User: Here are an HMA domain-containing protein from bacteria and a nanobody designed against it.

Target: MKSFWQRTTLVLGLVLMSVSALPAQQAYKLRVDGLACPFCAYGVEKKLNAIKGVQRIEVDIATGIVTVTMAEGATLDEATAKQAVKDAGFTLRGFEPMPATHTP

Starting nanobody: QVQLVETGGGLVQPGGSLRLSCTASGFTVSDYFMTWYRQAPGKQRELVAVISKGDGSTNYTDSVRGRFTISRDNTKNMVYLQMNSLKPEDTAVYYCNVFGRDSWGQGTQVTVSS

Computed backbone of the complex, before any changes:
């Protein structure tokens, strides 16, 4: 006669929510088509800087990657980033949250 | 190590001229997009002029087009900004840099008297 394997009953203890600290600063990697010239890239940078909560922008024209670092506690949504890039005359091809950034 | 030193700023009357110099070390200026930026008090730093890597083609922000000329001397590893027909709104600290680099020198102050 097969014995039933005991199901370990999870003891529902007091759930102490360990509040995971949000990253100190959230960063995003944007892939932007057509950033082959400095004035083009500058135009995208200017539009992104106008977004509330943007703290730092780094542009790598060799790769077309724009890294956007937000102020502490702020986030960037893809629709907002896409609109800013479009307003600068370019196309957003990728939008990736980066792992938690380290404060300097 | 990469270093950029700006010189040639000063006090000038409206309509006057200045030539800014940028001495580069630790890299070859013709391999990069070299830039001049400026920052007026209480304003964001703005891109003024660029000289392209390789062929040395140039471009400018609209407010300085026809008045400012960026150039380079590859034998001296230097970049220049010739500023003519200066206006009070050109008053700023001017910075030389490699495009995309977020490390800045002291810059050179240009003041156009009102």

Which site are we looking at?

Expert: On the target, it spans helix residues Pro38, Phe39, Ala41, Tyr42, Glu45, Lys46, Asn49 and Ala50, strand residues Arg56 to Val59, and loop residue Ile61. Numbering is sequential along each chain, with no antibody scheme. All structures and outcomes here are computed, and none has been checked by experiment. The starting nanobody has no reliable predicted placement. Each candidate is built on the best design so far and compared with it.

User: What does Phe33Pro+Val50Ile+Phe99Tyr do to the nanobody?

Expert: It ranks lower than the start. The changes put a rigid proline in CDR1, a slightly larger branched side chain in CDR2 and a hydroxyl on a CDR3 ring. Neither version docks convincingly, so contacts cannot explain the drop.

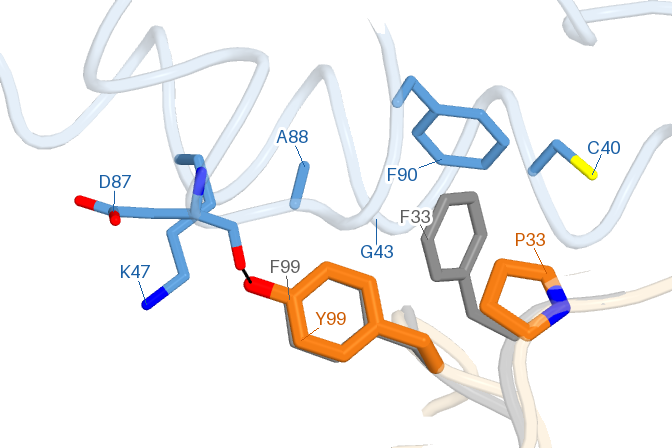
Phe99Tyr and Phe33Pro with target Cys40, Gly43 and Phe90, the old binder laid onto the new pose; old side chains are gray, new ones orange and target residues blue. Each close-up shows one of several predicted models, with close polar atoms joined by dashes; a bond that most other predictions lack is treated as absent in the text.

User: And Asn59Tyr+Phe99Val+Asp102Glu?

Expert: This is a predicted loss, so the start is kept. CDR2 gains an aromatic ring, while CDR3 loses one and lengthens an acidic side chain. Placement remains uncertain, leaving no dependable contacts to compare.

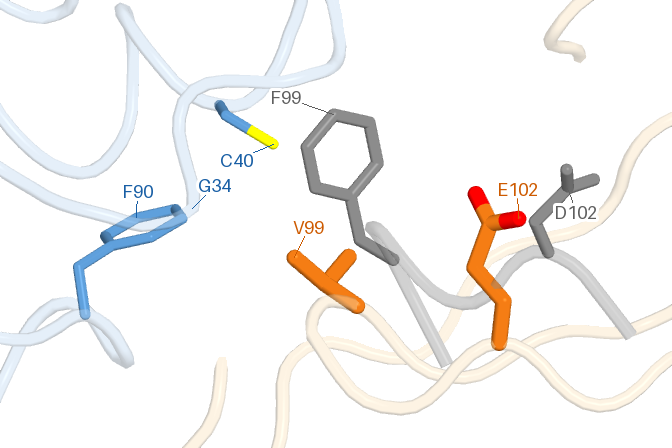
Phe99Val and Asp102Glu with target Gly34, Cys40 and Phe90.

User: How does Val29Ile+Tyr32Asn+Asp102Gly fare?

Expert: It ranks far higher and becomes the best design so far. A credible pose appears, with CDR3's Gly102 grazing target Arg56, Ile57 and Glu58. Removing the aspartate may let the loop approach that strand without crowding it or repelling Glu58. Ile29 and Asn32 in CDR1 make no consistent target contact, but they could shape their loop, so the credit belongs to the set.

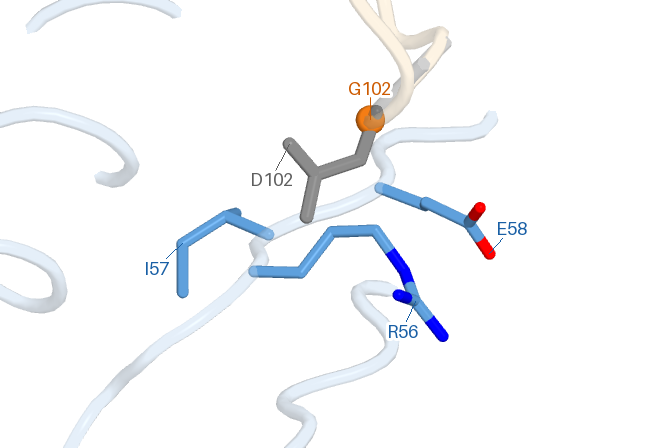
Asp102Gly with target Arg56, Ile57 and Glu58.

User: What about Val50Phe+Asn59Met+Gly102Tyr?

Expert: The set is predicted to weaken binding greatly. In the best design so far, CDR2's Val50 rests against target Pro38 and Phe39, and its Asn59 also meets Phe39. All three replacements are larger, and the pose is no longer reliable. Crowding at the helix or beside the strand is a plausible cause.

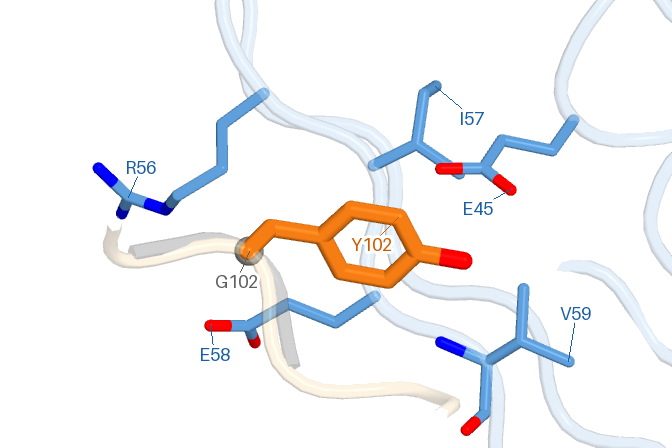
Gly102Tyr with target Glu45 and Arg56 to Val59, the variant laid onto the earlier pose.

User: What happens with Phe33Tyr+Gly100Ser+Gly102Glu?

Expert: A large predicted loss follows. Before the changes, the binder's Phe33 lies against target Pro38, and Gly100 in CDR3 forms a backbone-to-backbone hydrogen bond with target Val59. Afterwards the placement is doubtful. Serine can make the same backbone bond but may disfavor the shape glycine adopts, and Glu102 returns an acid near target Glu58.

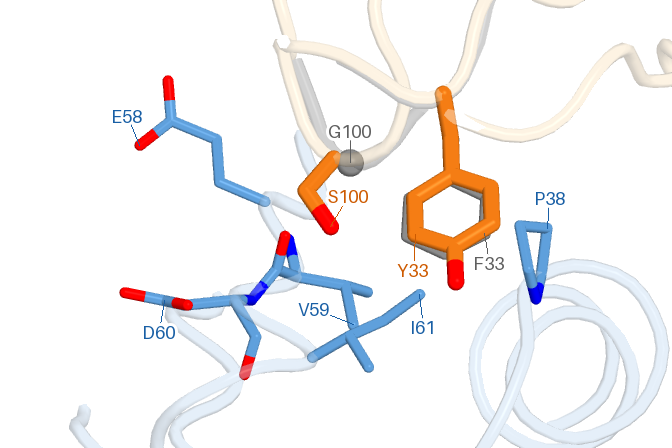
Phe33Tyr and Gly100Ser with target Pro38, Val59 and Ile61.

User: How does Phe33Asp+Gly100Leu+Gly102Asn compare?

Expert: It ranks far lower, with no settled binding mode. Aspartate replaces the binder ring that covers target Pro38, and both CDR3 glycines acquire side chains beside the target strand. Either the lost ring or a bulkier, stiffer loop could be responsible, and this candidate cannot separate them.

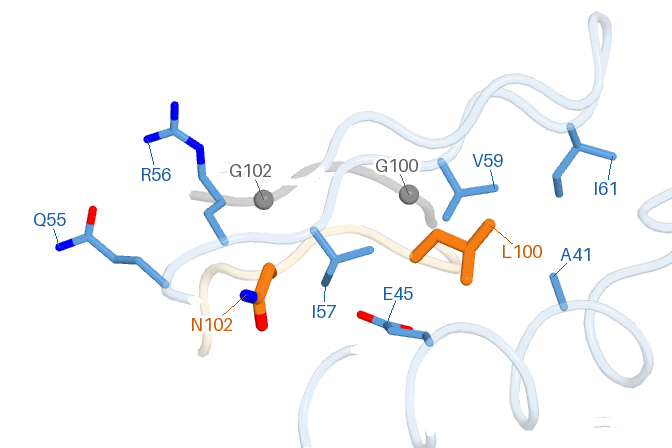
Gly100Leu and Gly102Asn with target Ala41, Glu45, Ile57 and Val59.

User: And Val50Leu+Gly100Met+Gly102Arg?

Expert: Binding is predicted to weaken sharply, and the docking becomes uncertain. Leucine keeps binder position 50 hydrophobic but presents a different shape to target Pro38 and Phe39. Arginine could in principle pair with target Glu58, yet it also approaches Arg56, and long side chains at 100 and 102 may hold CDR3 off the strand.

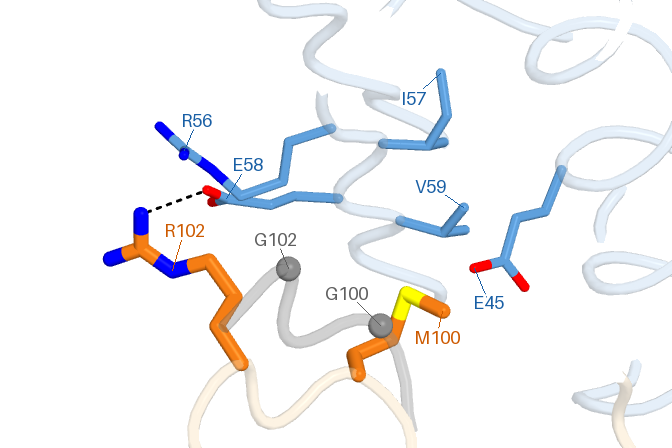
Gly100Met and Gly102Arg with target Glu45 and Arg56 to Val59.

User: What comes of Phe33Val+Phe99Trp+Arg101Tyr?

Expert: The predicted loss is large. The binder's Phe99 nestles among target Pro38, Ala41, Tyr42, Val59 and Ile61, a mostly hydrophobic hollow between helix and strand, while Arg101 only brushes target Ile57 and Glu58. The candidate has no dependable pose. Tryptophan may be too wide for the hollow, though less cover on Pro38 or the missing positive charge could contribute.

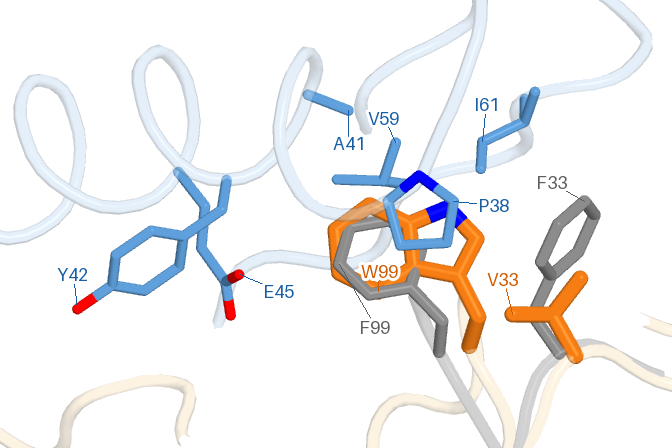
Phe99Trp and Phe33Val with target Pro38, Ala41, Tyr42 and Ile61.

User: What about Phe99Trp+Gly100Pro+Ser103Arg, all in CDR3?

Expert: This ranks much lower, and the nanobody loses its defined placement. Proline restricts the backbone and has no amide hydrogen to donate, so it may disrupt the bond from binder position 100 to target Val59. Ser103 lightly touches target Arg56, where arginine would bring like charges together. Tryptophan again enlarges the ring in the hollow.

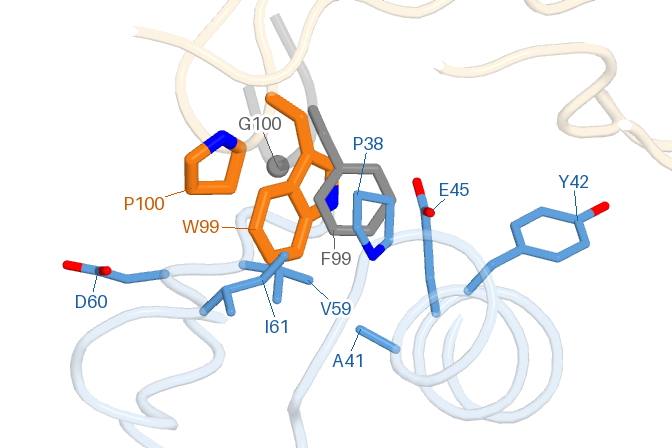
Phe99Trp and Gly100Pro with target Tyr42, Val59 and Ile61.

User: How does Phe33Leu+Phe99Trp+Gly100Asp do?

Expert: It is predicted to weaken binding substantially, leaving no trustworthy pose. Leucine could still offer target Pro38 a nonpolar surface, but aspartate adds charge and bulk where the binder backbone meets target Val59. Trp99 has now ranked lower with different partners, which casts suspicion on it without isolating it.

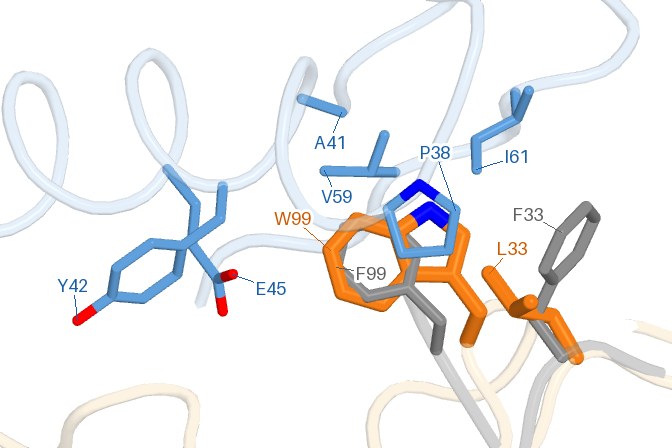
Phe99Trp and Phe33Leu with target Pro38, Ala41, Tyr42 and Val59.

User: And Phe33Arg+Phe99Thr+Ser103Gly?

Expert: That gives a large predicted loss and an unresolved placement. Both binder rings touching target Pro38 disappear, as does the serine beside target Arg56. Threonine is small and partly polar, so it probably cannot fill the space Phe99 occupies between target Tyr42 and Ile61.

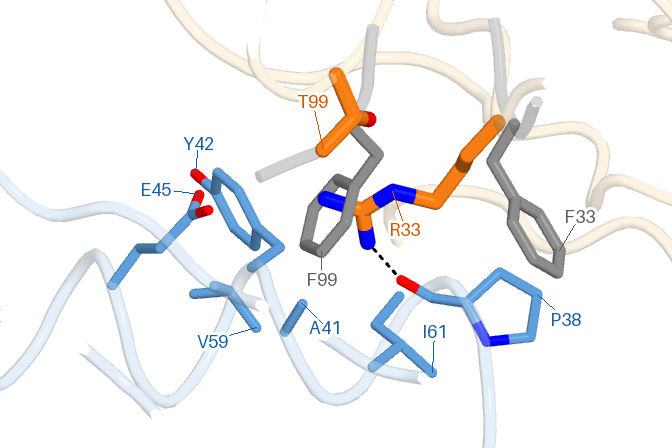
Phe99Thr and Phe33Arg with target Pro38, Tyr42, Val59 and Ile61.

User: What does Val50Met+Gly100Val+Gly102Trp do?

Expert: The candidate ranks far lower and cannot be placed with confidence. Flexible methionine replaces the compact binder valine against target Pro38 and Phe39. In CDR3, branched valine limits backbone freedom and tryptophan demands room, which may prevent the loop from lying along the target strand.

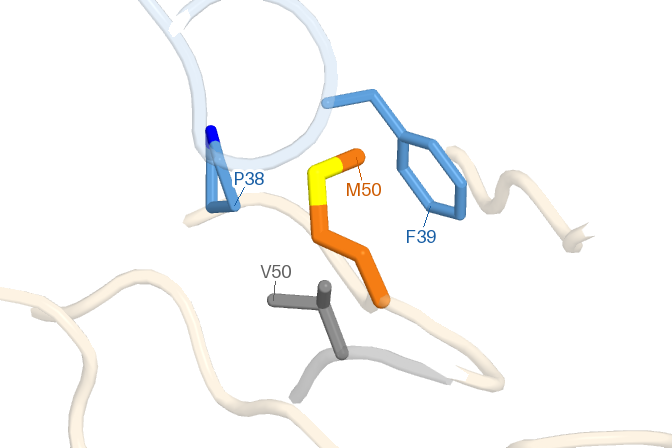
Val50Met with target Pro38 and Phe39.

User: How about Asn59Asp+Phe99Lys+Gly102Arg?

Expert: These are predicted to weaken binding severely. Each puts a charge at a contact: aspartate by target Phe39, lysine in the hydrophobic hollow and arginine near target Arg56. No reliable pose remains. Burying lysine's charge would be costly, making it a likely contributor.

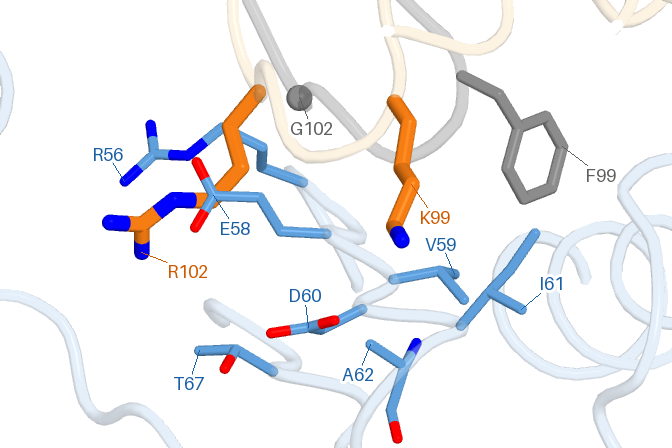
Phe99Lys and Gly102Arg with target Arg56, Glu58, Val59 and Ile61.

User: What happens with Phe33Asp+Ser52Gly+Lys53Arg?

Expert: The set is predicted to strengthen binding, and it becomes the best design so far. The binder's Asp33 touches target Pro38 as the phenylalanine does, while CDR2 positions 52 and 53 have no lasting target contact before or after. The contacts therefore do not explain the gain. A ring is evidently unnecessary at 33, which suggests that the earlier loss with Phe33Asp involves the accompanying glycine replacements.

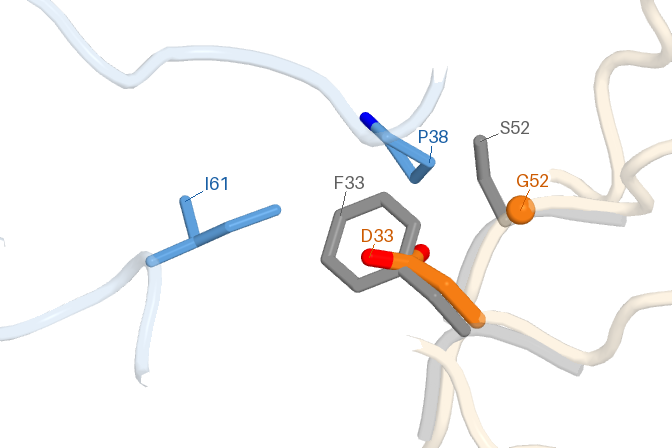
Phe33Asp and Ser52Gly with target Pro38 and Ile61.

User: From there, how does Asp33Leu+Asn59Gln+Phe99Tyr fare?

Expert: It ranks far lower, and the pose turns unreliable. Leucine replaces the acid at target Pro38, and glutamine lengthens the amide next to target Phe39. Tyrosine adds only a hydroxyl to the binder's Phe99, but that group may lack space or a hydrogen-bond partner in the hollow.

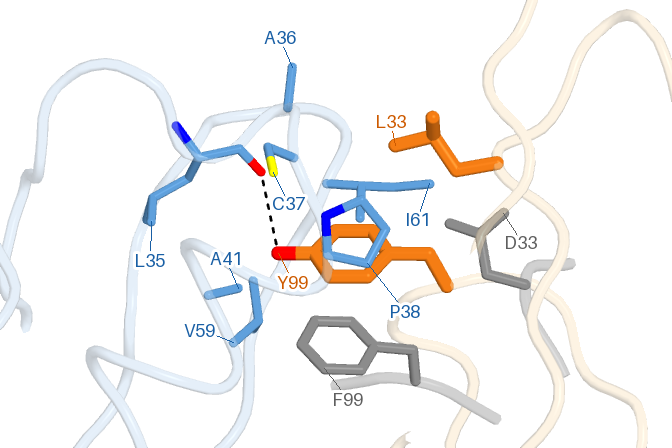
Phe99Tyr and Asp33Leu with target Pro38, Ala41, Val59 and Ile61.

User: And Val50Tyr+Asn59Leu+Gly102Ser?

Expert: A steep predicted loss results, with no convincing docking. Tyrosine may overfill the space the binder's Val50 occupies against target Pro38 and Phe39. Leucine looks like a natural partner for Phe39, but any benefit is hidden here, and even serine may hinder CDR3's approach to the strand.

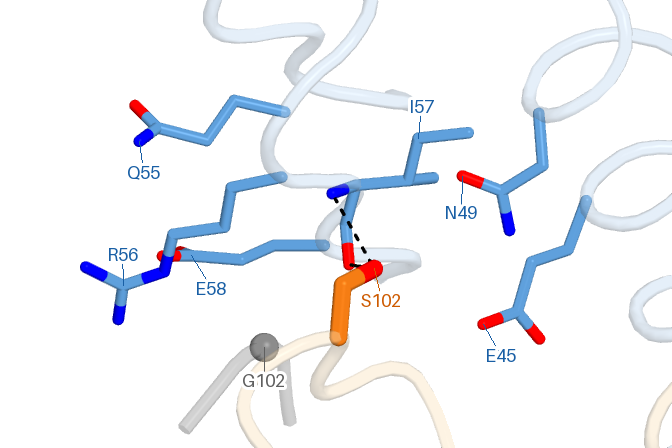
Gly102Ser with target Glu45, Arg56, Ile57 and Glu58.

User: What about Asp33Glu+Asn59Leu+Gly102Ala?

Expert: Binding is predicted to weaken greatly, and the placement is again uncertain. The changes are modest: a longer acid at target Pro38, a nonpolar group at target Phe39 and a methyl beside the strand. Binder position 102 may need glycine's flexibility, though Leu59, shared with the previous candidate, is also a suspect.

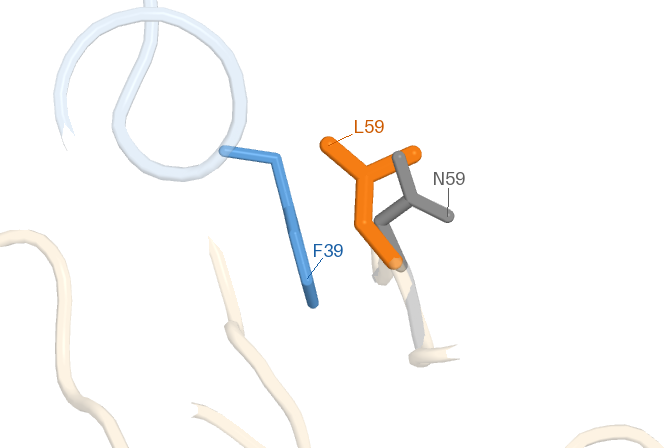
Asn59Leu with target Phe39.

User: How does Asn59Gly+Phe99Leu+Gly102Leu compare?

Expert: It ranks much lower and has no secure pose. Glycine removes the binder side chain touching target Phe39. Leucine at 99 stays hydrophobic but lacks the flat ring that reaches across the hollow, while leucine at 102 may crowd target Arg56 to Glu58.

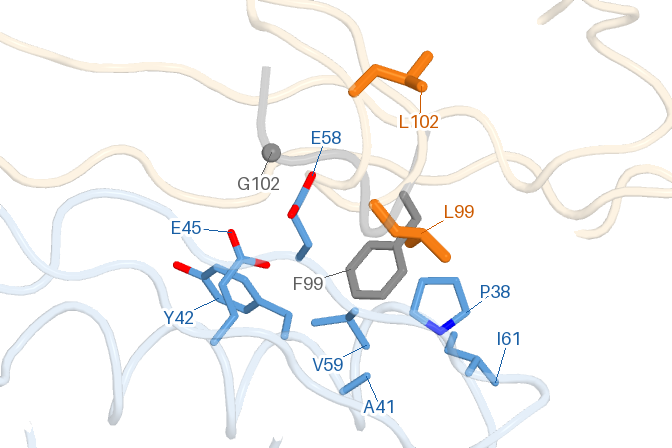
Phe99Leu and Gly102Leu with target Pro38, Tyr42, Glu58 and Val59.

User: Which design is best overall?

Expert: The one carrying Val29Ile+Tyr32Asn+Phe33Asp+Ser52Gly+Lys53Arg+Asp102Gly. It ranks far higher than the start, although its predicted interface is only moderately confident.

Final nanobody: QVQLVETGGGLVQPGGSLRLSCTASGFTISDNDMTWYRQAPGKQRELVAVIGRGDGSTNYTDSVRGRFTISRDNTKNMVYLQMNSLKPEDTAVYYCNVFGRGSWGQGTQVTVSS

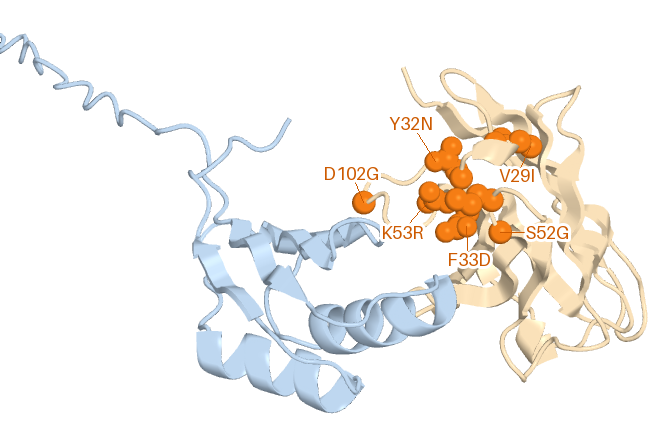
The whole final complex, with the target pale blue, the binder pale orange and side chains that differ from the start as orange spheres.

User: What does this target want from a binder?

Expert: The predictions favor phenylalanine at binder position 99, filling the hollow formed by target Pro38, Ala41, Tyr42, Val59 and Ile61. They also favor glycine at 100, bonded through its backbone to target Val59, and glycine at 102, close to the strand. Compact Val50 and Asn59 suit the patch around target Phe39, and aspartate at 33 is accommodated beside target Pro38.

The nanobody's unchanged framework carries the rest. Its Tyr37 lies against target Tyr42 and Glu45 and hydrogen-bonds to the latter. Its Gln44 bonds to the backbone of target Lys46 and touches Asn49. Its Leu47 meets target Phe39 and Tyr42, and its Thr61 also contacts Phe39.

The predictions argue against resizing or charging binder position 99, adding side chains at 100 or 102, and enlarging 50 or replacing 59. Every candidate changes several residues together, so these preferences are inferred from recurring patterns.